Tuning a nanobody against a DUF4258 protein

The target was a DUF4258 domain-containing protein from Bacillota, and the sequence used may be just one domain of it.

Target: MLDKIRECIKEGKWAMTAHARARAGQRKIKDEEVVYALVNGEILENYPDDPRGPSALILGYTEDKRPLHVVCAFDPSGTLLIITVYEPQPPKWVDEKTRG

Starting nanobody: EVQLVESGGGLVQPGGSLRLSCAASGRTDSIDLMGWFRQAPGKGRELVASIFWVDGYTYYPDSVEGRFTISRDNAKRMVYLQMNSLRAEDTAVYYCAALEDIDFSTDFNYWGQGTQVTVSS

Predicted complex (target, then binder):
């Protein structure tokens, strides 16, 4: 999955949902930071039965070391769809890898 | 708060077609994802189609085999399910569902009361 995510980024076959774009704006997360986190990140959780299609939670870091969570899936054409983005925070996340 | 009301269920012969409608009301501007689920007697609810409300991206599980199509009309606050080539195993209560704020969960927040679809000769 990570290899396909990175391939989609390189080929420009990706899009942010309206939700993800709004959340990034609200959370002051730049598009460049999302891309950096995806390219350099790791899969934290897999959701093979996601009703949006098989999806994954990617943990990555900005260049200034802030953790980001990026939820993404693939649409039927194989385009990477970024569903949401946030910085992991209590109470839902105790740290960037541990659910609360 | 979001309210969902399904309509269009009924009795249909095998091979037939049926179109379900879901009217959304209330605070619908925060809905991210709409879906149709079904529940046959003695079984759990299963997804049959989903659609991103604003972007229109769709997903269908393999179980519907390209026979169902989800669509939406944002201006009318409507979601539709077109069901073609219906079979007896499609008999179920069909539910419209909405997911608001998807950051941490894939569990749908709002559910309609359901509409019965019966496929029988």

The target's site included helical residues H19, R23 and R27, strand residues L81, T84 and Y86, and a loop running from D50 to P54. The nanobody met it with all three binding loops (CDR1, CDR2 and CDR3) and one framework residue. Numbering runs sequentially along each chain, and every swap is in the nanobody. All structures and binding effects here came from computation, not experiment.

Trial 1 made V54P and Y57T in CDR2, and was predicted to bind worse than the starting design. V54 had touched the target's A18, and Y57 had rested against its L81. Proline restricts the backbone and threonine has less reach than tyrosine, but the variant could not be placed reliably, so the cause stayed uncertain.

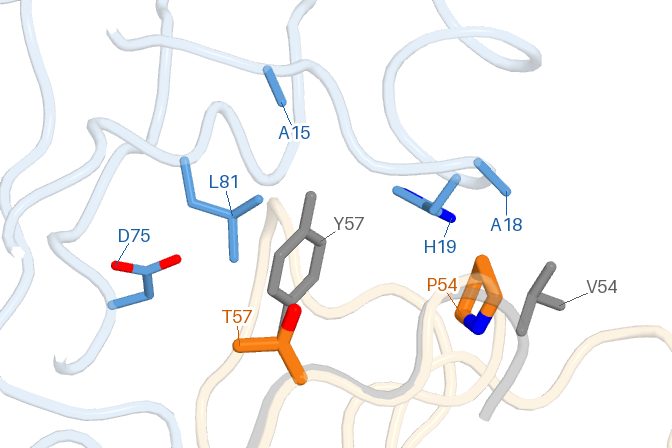
V54P and Y57T overlaid on the earlier pose near target A18 and L81, with old side chains gray, new ones orange and target residues blue. The close-ups each come from a single predicted structure, whose polar contacts are dashed; a bond that most other predictions lack is treated as absent in the text.

Trial 2 combined D55W in CDR2 with D103F in CDR3, and was predicted to be strongly deleterious. D55 had touched the target's T17 and hydrogen-bonded to the backbone of A18. D103 had formed salt bridges with the target's R23 and R27 and hydrogen bonds with H19 and T84. No dependable pose emerged, plausibly because bulky rings could not replace these small acids.

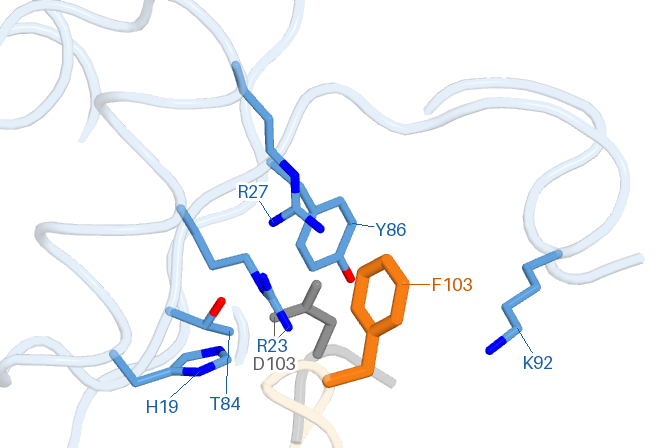
D103F overlaid on the earlier pose near target H19, R23, R27 and T84.

In trial 3, D32H in CDR1 and S50L in CDR2 were predicted to impair binding severely. D32 had hydrogen-bonded to the target's H19, and S50 to the backbone of its P51. Leucine has no hydroxyl to keep the latter bond, though without a clear pose neither swap could be singled out.

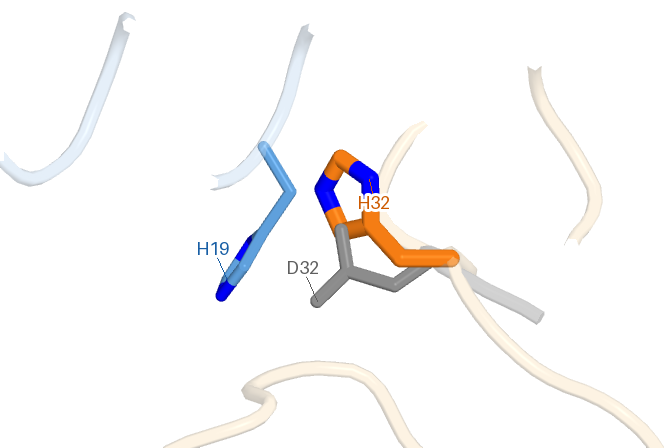
D32H beside target H19.

Trial 4 brought together D55Q, Y59M and D101L, and was predicted to bind far worse. The swaps removed the acid near the target's A18, the CDR2 ring lying along its R52, G53 and P54, and a CDR3 salt bridge to its R23. The variant's position was unresolved, and any of these losses could have mattered.

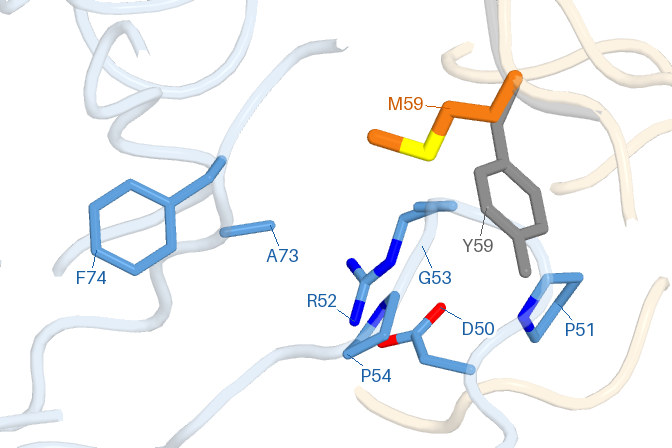
Y59M overlaid on the earlier pose near target R52, G53 and P54.

Trial 5 changed CDR3 with I102T, D103K and F108L, a set predicted to be very harmful. I102 had lain against the target's H19 and I83, and F108 against its P51. There was no reliable pose to inspect, but a lysine where an acid had faced two target arginines would probably be repelled.

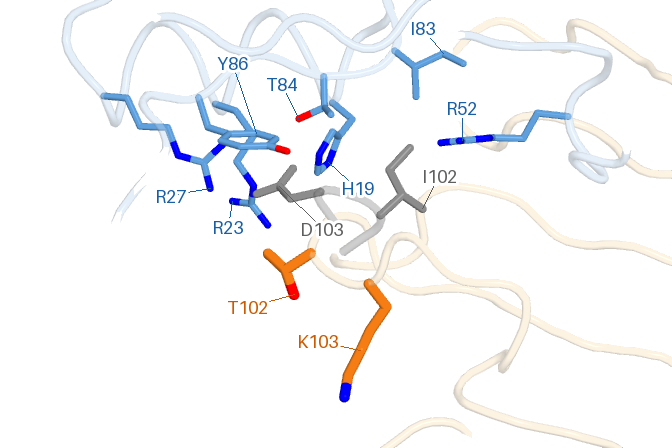
D103K and I102T overlaid on the earlier pose near target H19, R23, R27 and I83.

In trial 6, D32E, S50T and Y57H were together predicted to be neutral. E32 kept the hydrogen bond to the target's H19 and added a salt bridge to R23. T50 retained the bond to the target's P51 backbone, and H57 still touched L81, while the nanobody's I102 lost contact with I83. Similar chemistry seemed to preserve the main interactions, but the starting design remained the best design so far.

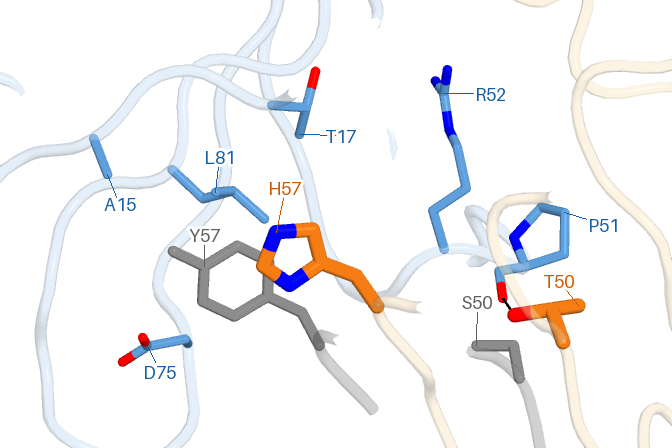
Y57H and S50T near target L81 and P51.

Trial 7 paired F52Y in CDR2 with D103E, and was predicted to bind worse. F52 had sat among the target's T17, R52, L81 and I83, where an added hydroxyl might fit poorly. Glutamate kept the charge at 103 but lengthened the side chain. With the pose uncertain, either change could have been responsible.

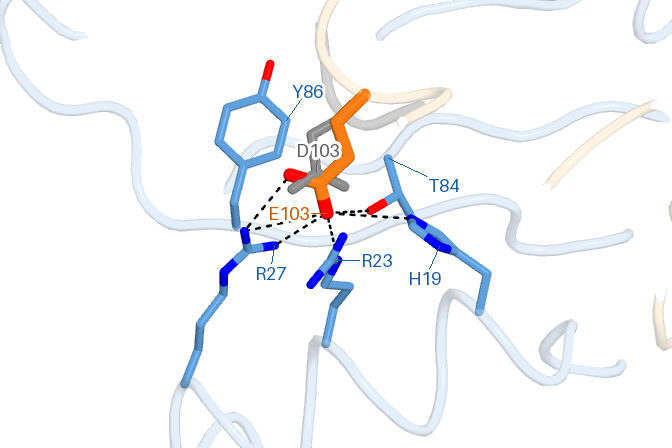
D103E near target R23, R27 and T84.

Trial 8 made F104Y and T106R in CDR3, and was predicted to improve binding. F104 had touched only the target's K92, whereas Y104 also reached Y86. T106 had touched the target's P51, whereas R106 lay against Y47 and D50. The nanobody's D103 also settled against T84. The broader contact apparently outweighed having R106 near the target's like-charged R99. Both swaps were carried forward in the best design so far.

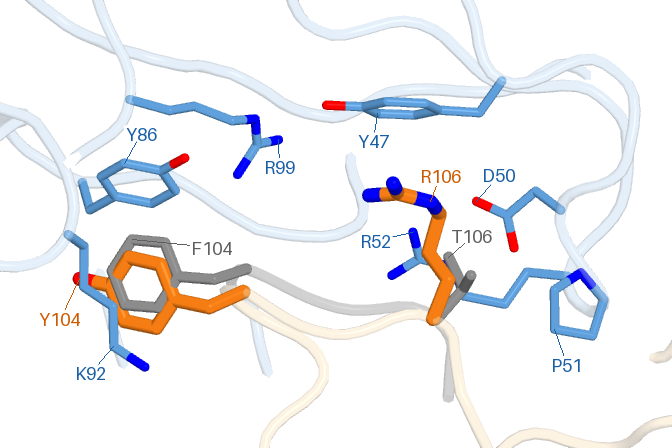
F104Y and T106R among target Y47, D50, Y86, K92 and R99.

Trial 9 tested D103S alone, which was predicted to be strongly deleterious, and the variant had no dependable pose. Serine can form hydrogen bonds but cannot replace the salt bridges to the target's R23 and R27. This isolated swap suggested that the aspartate was an anchor, consistent with the earlier variants at 103.

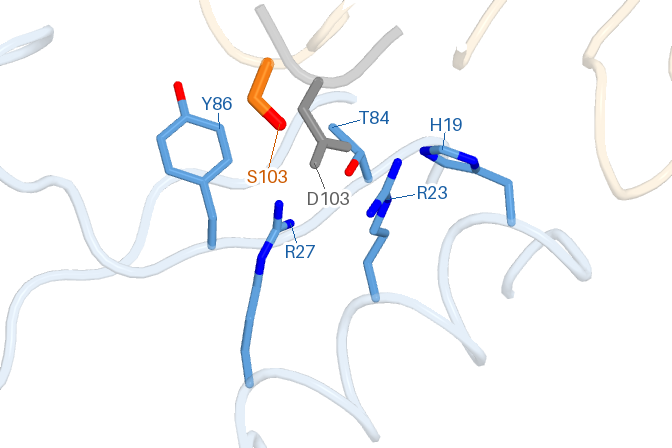
D103S near target H19, R23, R27 and T84.

In trial 10, R106S was predicted to impair binding. Serine touched the target's P51, as threonine had, and gave up Y47 and D50. The nanobody's D103 also fitted less closely against T84. Arginine's reach therefore seemed worth more than relief from the nearby positive charge of R99.

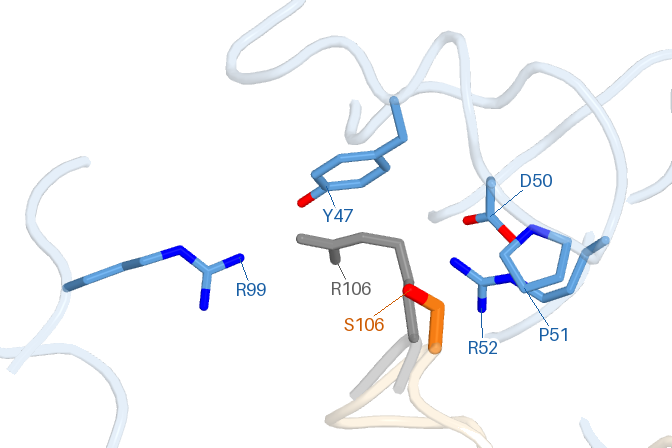
R106S near target Y47, D50, P51 and R99.

Trial 11 combined L33I in CDR1 with Y59I and R106P, and was predicted to bind far worse. L33 and Y59 had both leaned on the target's R52, and R106 on the neighboring D50. All three swaps thus altered contacts with one target loop, and the unresolved pose left their effects inseparable.

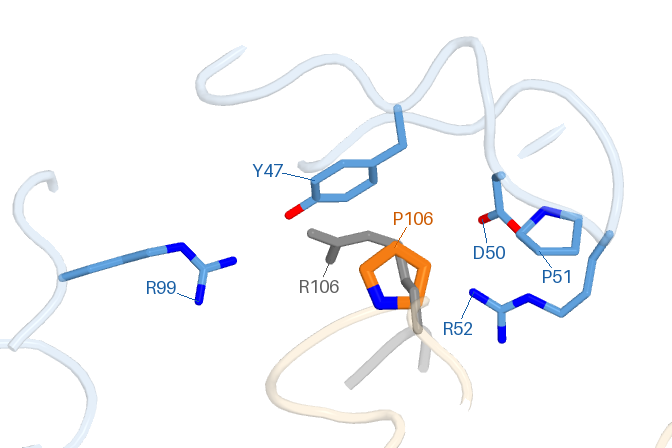
R106P near target Y47, D50 and P51.

The single swap in trial 12, Y104M, was predicted to be harmful. Methionine still touched the target's K92 and added a backbone hydrogen bond to it, but lost Y86. The nanobody's D103 traded close contact with T84 for contact with R23. Tyrosine probably spanned Y86 and K92 better than a flexible chain could.

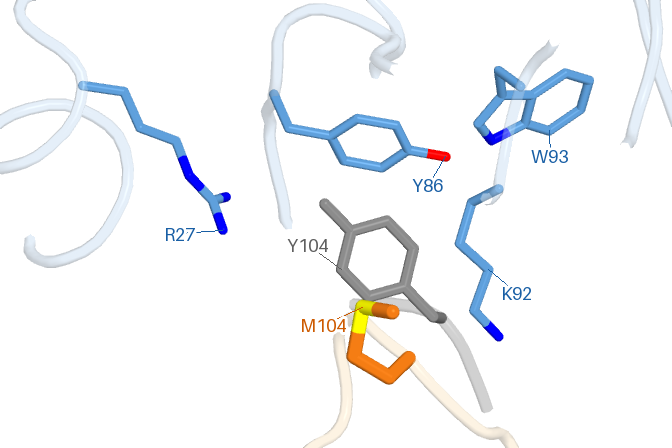
Y104M near target Y86, K92 and W93.

In trial 13, Y57A, I102L and Y104K were predicted to impair binding greatly. Y57 had been touching the target's T17 and L81, which alanine would struggle to reach. I102 had contacted the target's H19 and R52, and lysine at 104 brought positive charge toward its K92. No trustworthy pose was available to distinguish these effects.

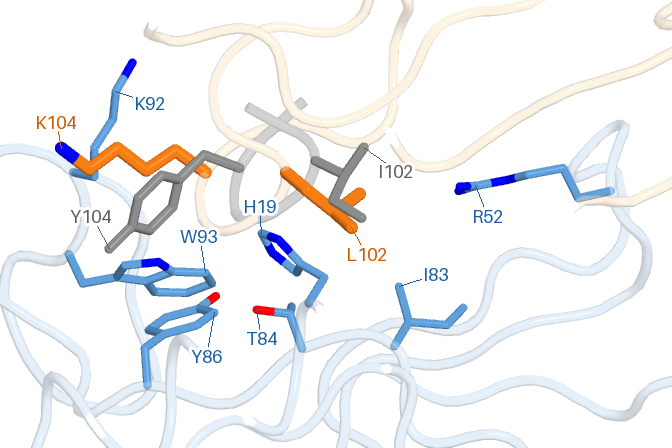
I102L and Y104K near target H19, R52, Y86 and K92.

Trial 14 altered CDR2 with V54I, D55S and Y59R, and was predicted to be very deleterious. V54 and D55 had sat against the target's A18, and Y59 against its R52 to P54 stretch. An arginine beside R52 might be repelled, though the variant could not be placed well enough to tell.

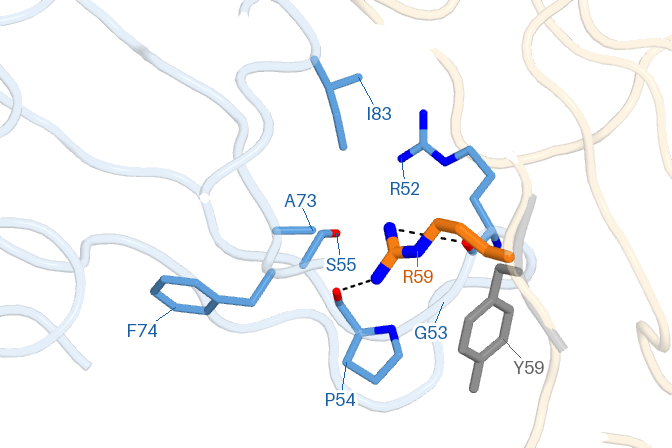
Y59R near target R52, G53 and P54.

Trial 15 tried I102T alone, and it was predicted to be beneficial. Isoleucine had touched the target's H19 and made a backbone hydrogen bond to R52, whereas threonine made one to R23. The nanobody's D32 gained a salt bridge to R52, L33 reached P51, and D101 reached H19. Meanwhile its F52 lost I83, Y57 lost T17, and D103 lost the bond to H19. The smaller, polar residue seemed to let the interface resettle, and it joined the best design so far. Its presence in trial 5 showed how companion swaps can hide a useful one.

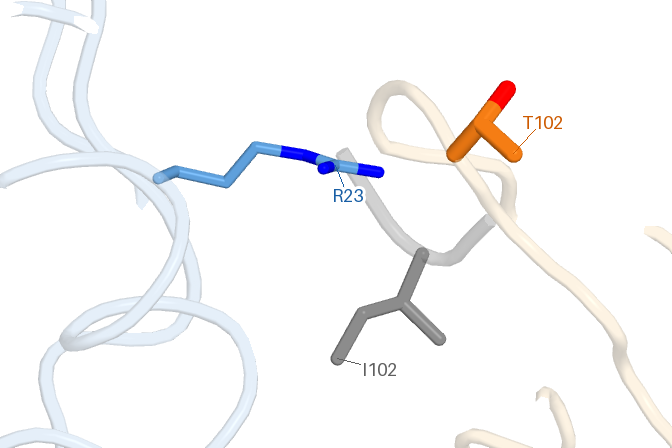
I102T near target R23, with the old nanobody overlaid on the new pose.

In trial 16, Y57I, D101H and N109D were together predicted to be helpful. I57 kept contact with the target's L81. H101 stayed against the target's H19 but gave up the salt bridge to R52 and backbone bond to R23 that D101 had by then formed. Position 109 had no lasting target contact before or after. Elsewhere, the nanobody's I31 gained a backbone hydrogen bond to H19, F52 gained contact with L81, and D103 bonded to T84, while T102 lost R23 and Y104 lost contacts with Y47 and D50. These exchanges did not clearly explain the gain or credit any one swap. All three entered the best design so far.

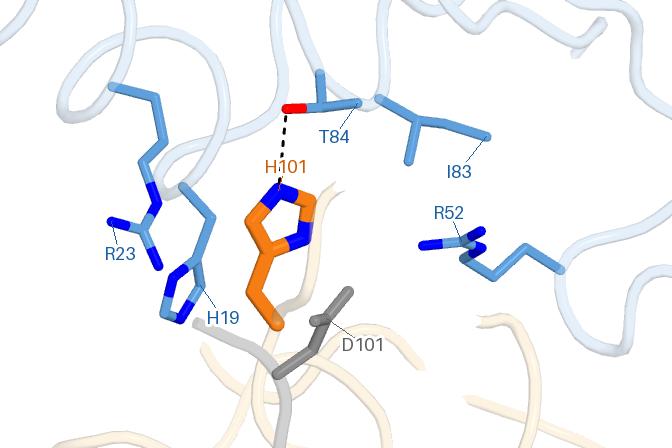
D101H near target H19, R23 and R52.

Trial 17 made Y104W and R106F, and was predicted to bind far worse. Y104 had been touching the target's Y86, K92 and W93, but tryptophan kept only K92. F106 retained the target's Y47 and D50 and added P51 and R52, while the nanobody's I31 lost its bond to H19. Extra contact at 106 did not rescue the pair, perhaps because tryptophan fitted poorly or arginine's charge was missed.

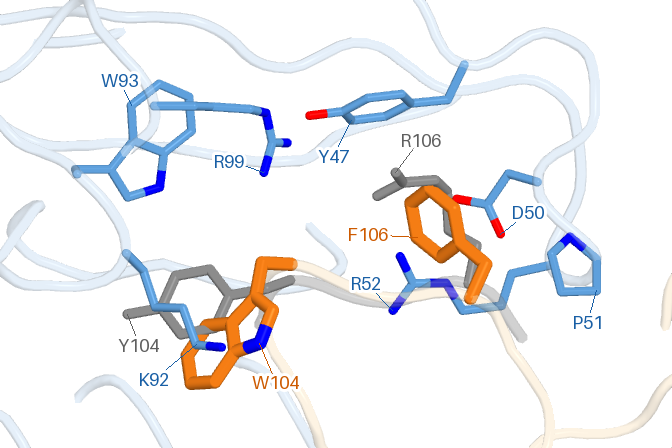
Y104W and R106F near target Y47, D50, R52, K92 and W93.

In trial 18, D32R, L33I and Y59H were predicted to be very harmful. All three original residues had contacted the target's R52, D32 through a salt bridge. Reversing that charge was a plausible cause, but the pose was uncertain and the other swaps may have contributed.

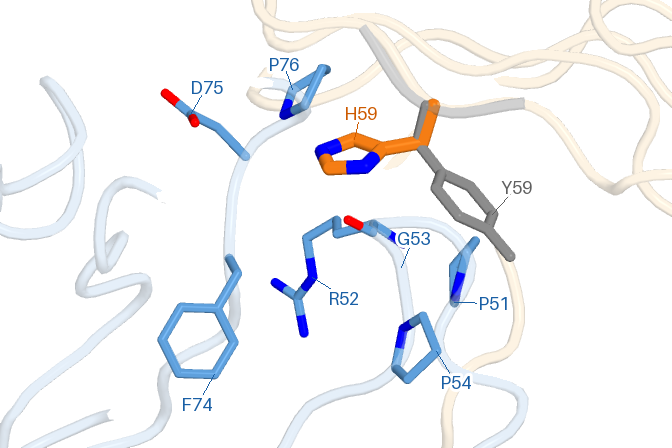
Y59H overlaid on the earlier pose near target R52, G53 and P54.

Trial 19 paired L33I with F108Y, and was predicted to impair binding severely. L33 and F108 had both rested on the target's P51, with L33 also touching R52. The variant had no reliable pose, so perhaps even shifted branching or an added hydroxyl disturbed a close fit around the proline.

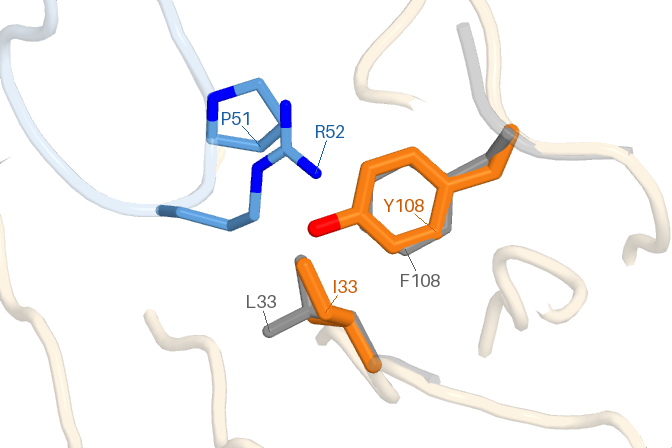
L33I and F108Y overlaid on the earlier pose near target P51 and R52.

The best design overall came from trial 16 and carried Y57I, D101H, I102T, F104Y, T106R and N109D. It was predicted to bind far better than the start, with moderate confidence in the modelled interface.

Final nanobody: EVQLVESGGGLVQPGGSLRLSCAASGRTDSIDLMGWFRQAPGKGRELVASIFWVDGITYYPDSVEGRFTISRDNAKRMVYLQMNSLRAEDTAVYYCAALEHTDYSRDFDYWGQGTQVTVSS

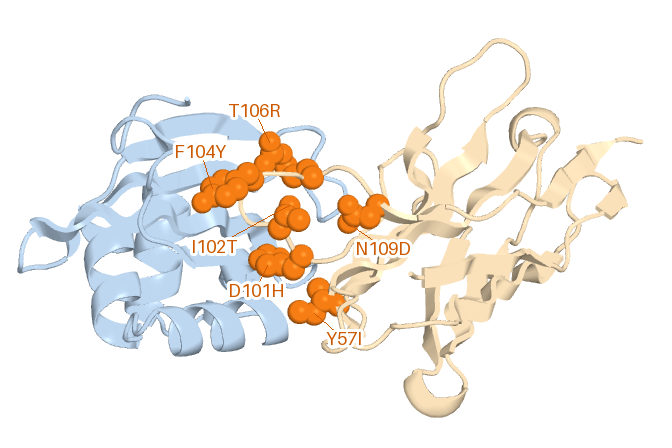
The final complex, with the target pale blue, the nanobody pale orange and side chains that differ from the start as orange spheres.

For this target, the predictions favored an interface carried largely by CDR3: aspartate at 103 facing the target's R27 and T84, tyrosine at 104 across Y86, K92 and W93, and a long arginine at 106 against Y47 and D50. They preferred threonine to isoleucine at 102, and accepted histidine at 101 and isoleucine at 57. They disfavored replacing D103, shortening R106 to serine, or exchanging Y104 for methionine.

Around the target's P51 to P54 loop, the predictions favored keeping the nanobody's hydrophobic L33, aromatic F52, Y59 and F108, an acid at 32 and a small hydroxyl at 50. They also favored V54 and D55 beside the target's A18. That advice is less certain, because these positions were only changed in combination, as were the positive charges at 32, 59, 103 and 104 that the predictions suggested avoiding near the target's arginines and lysine.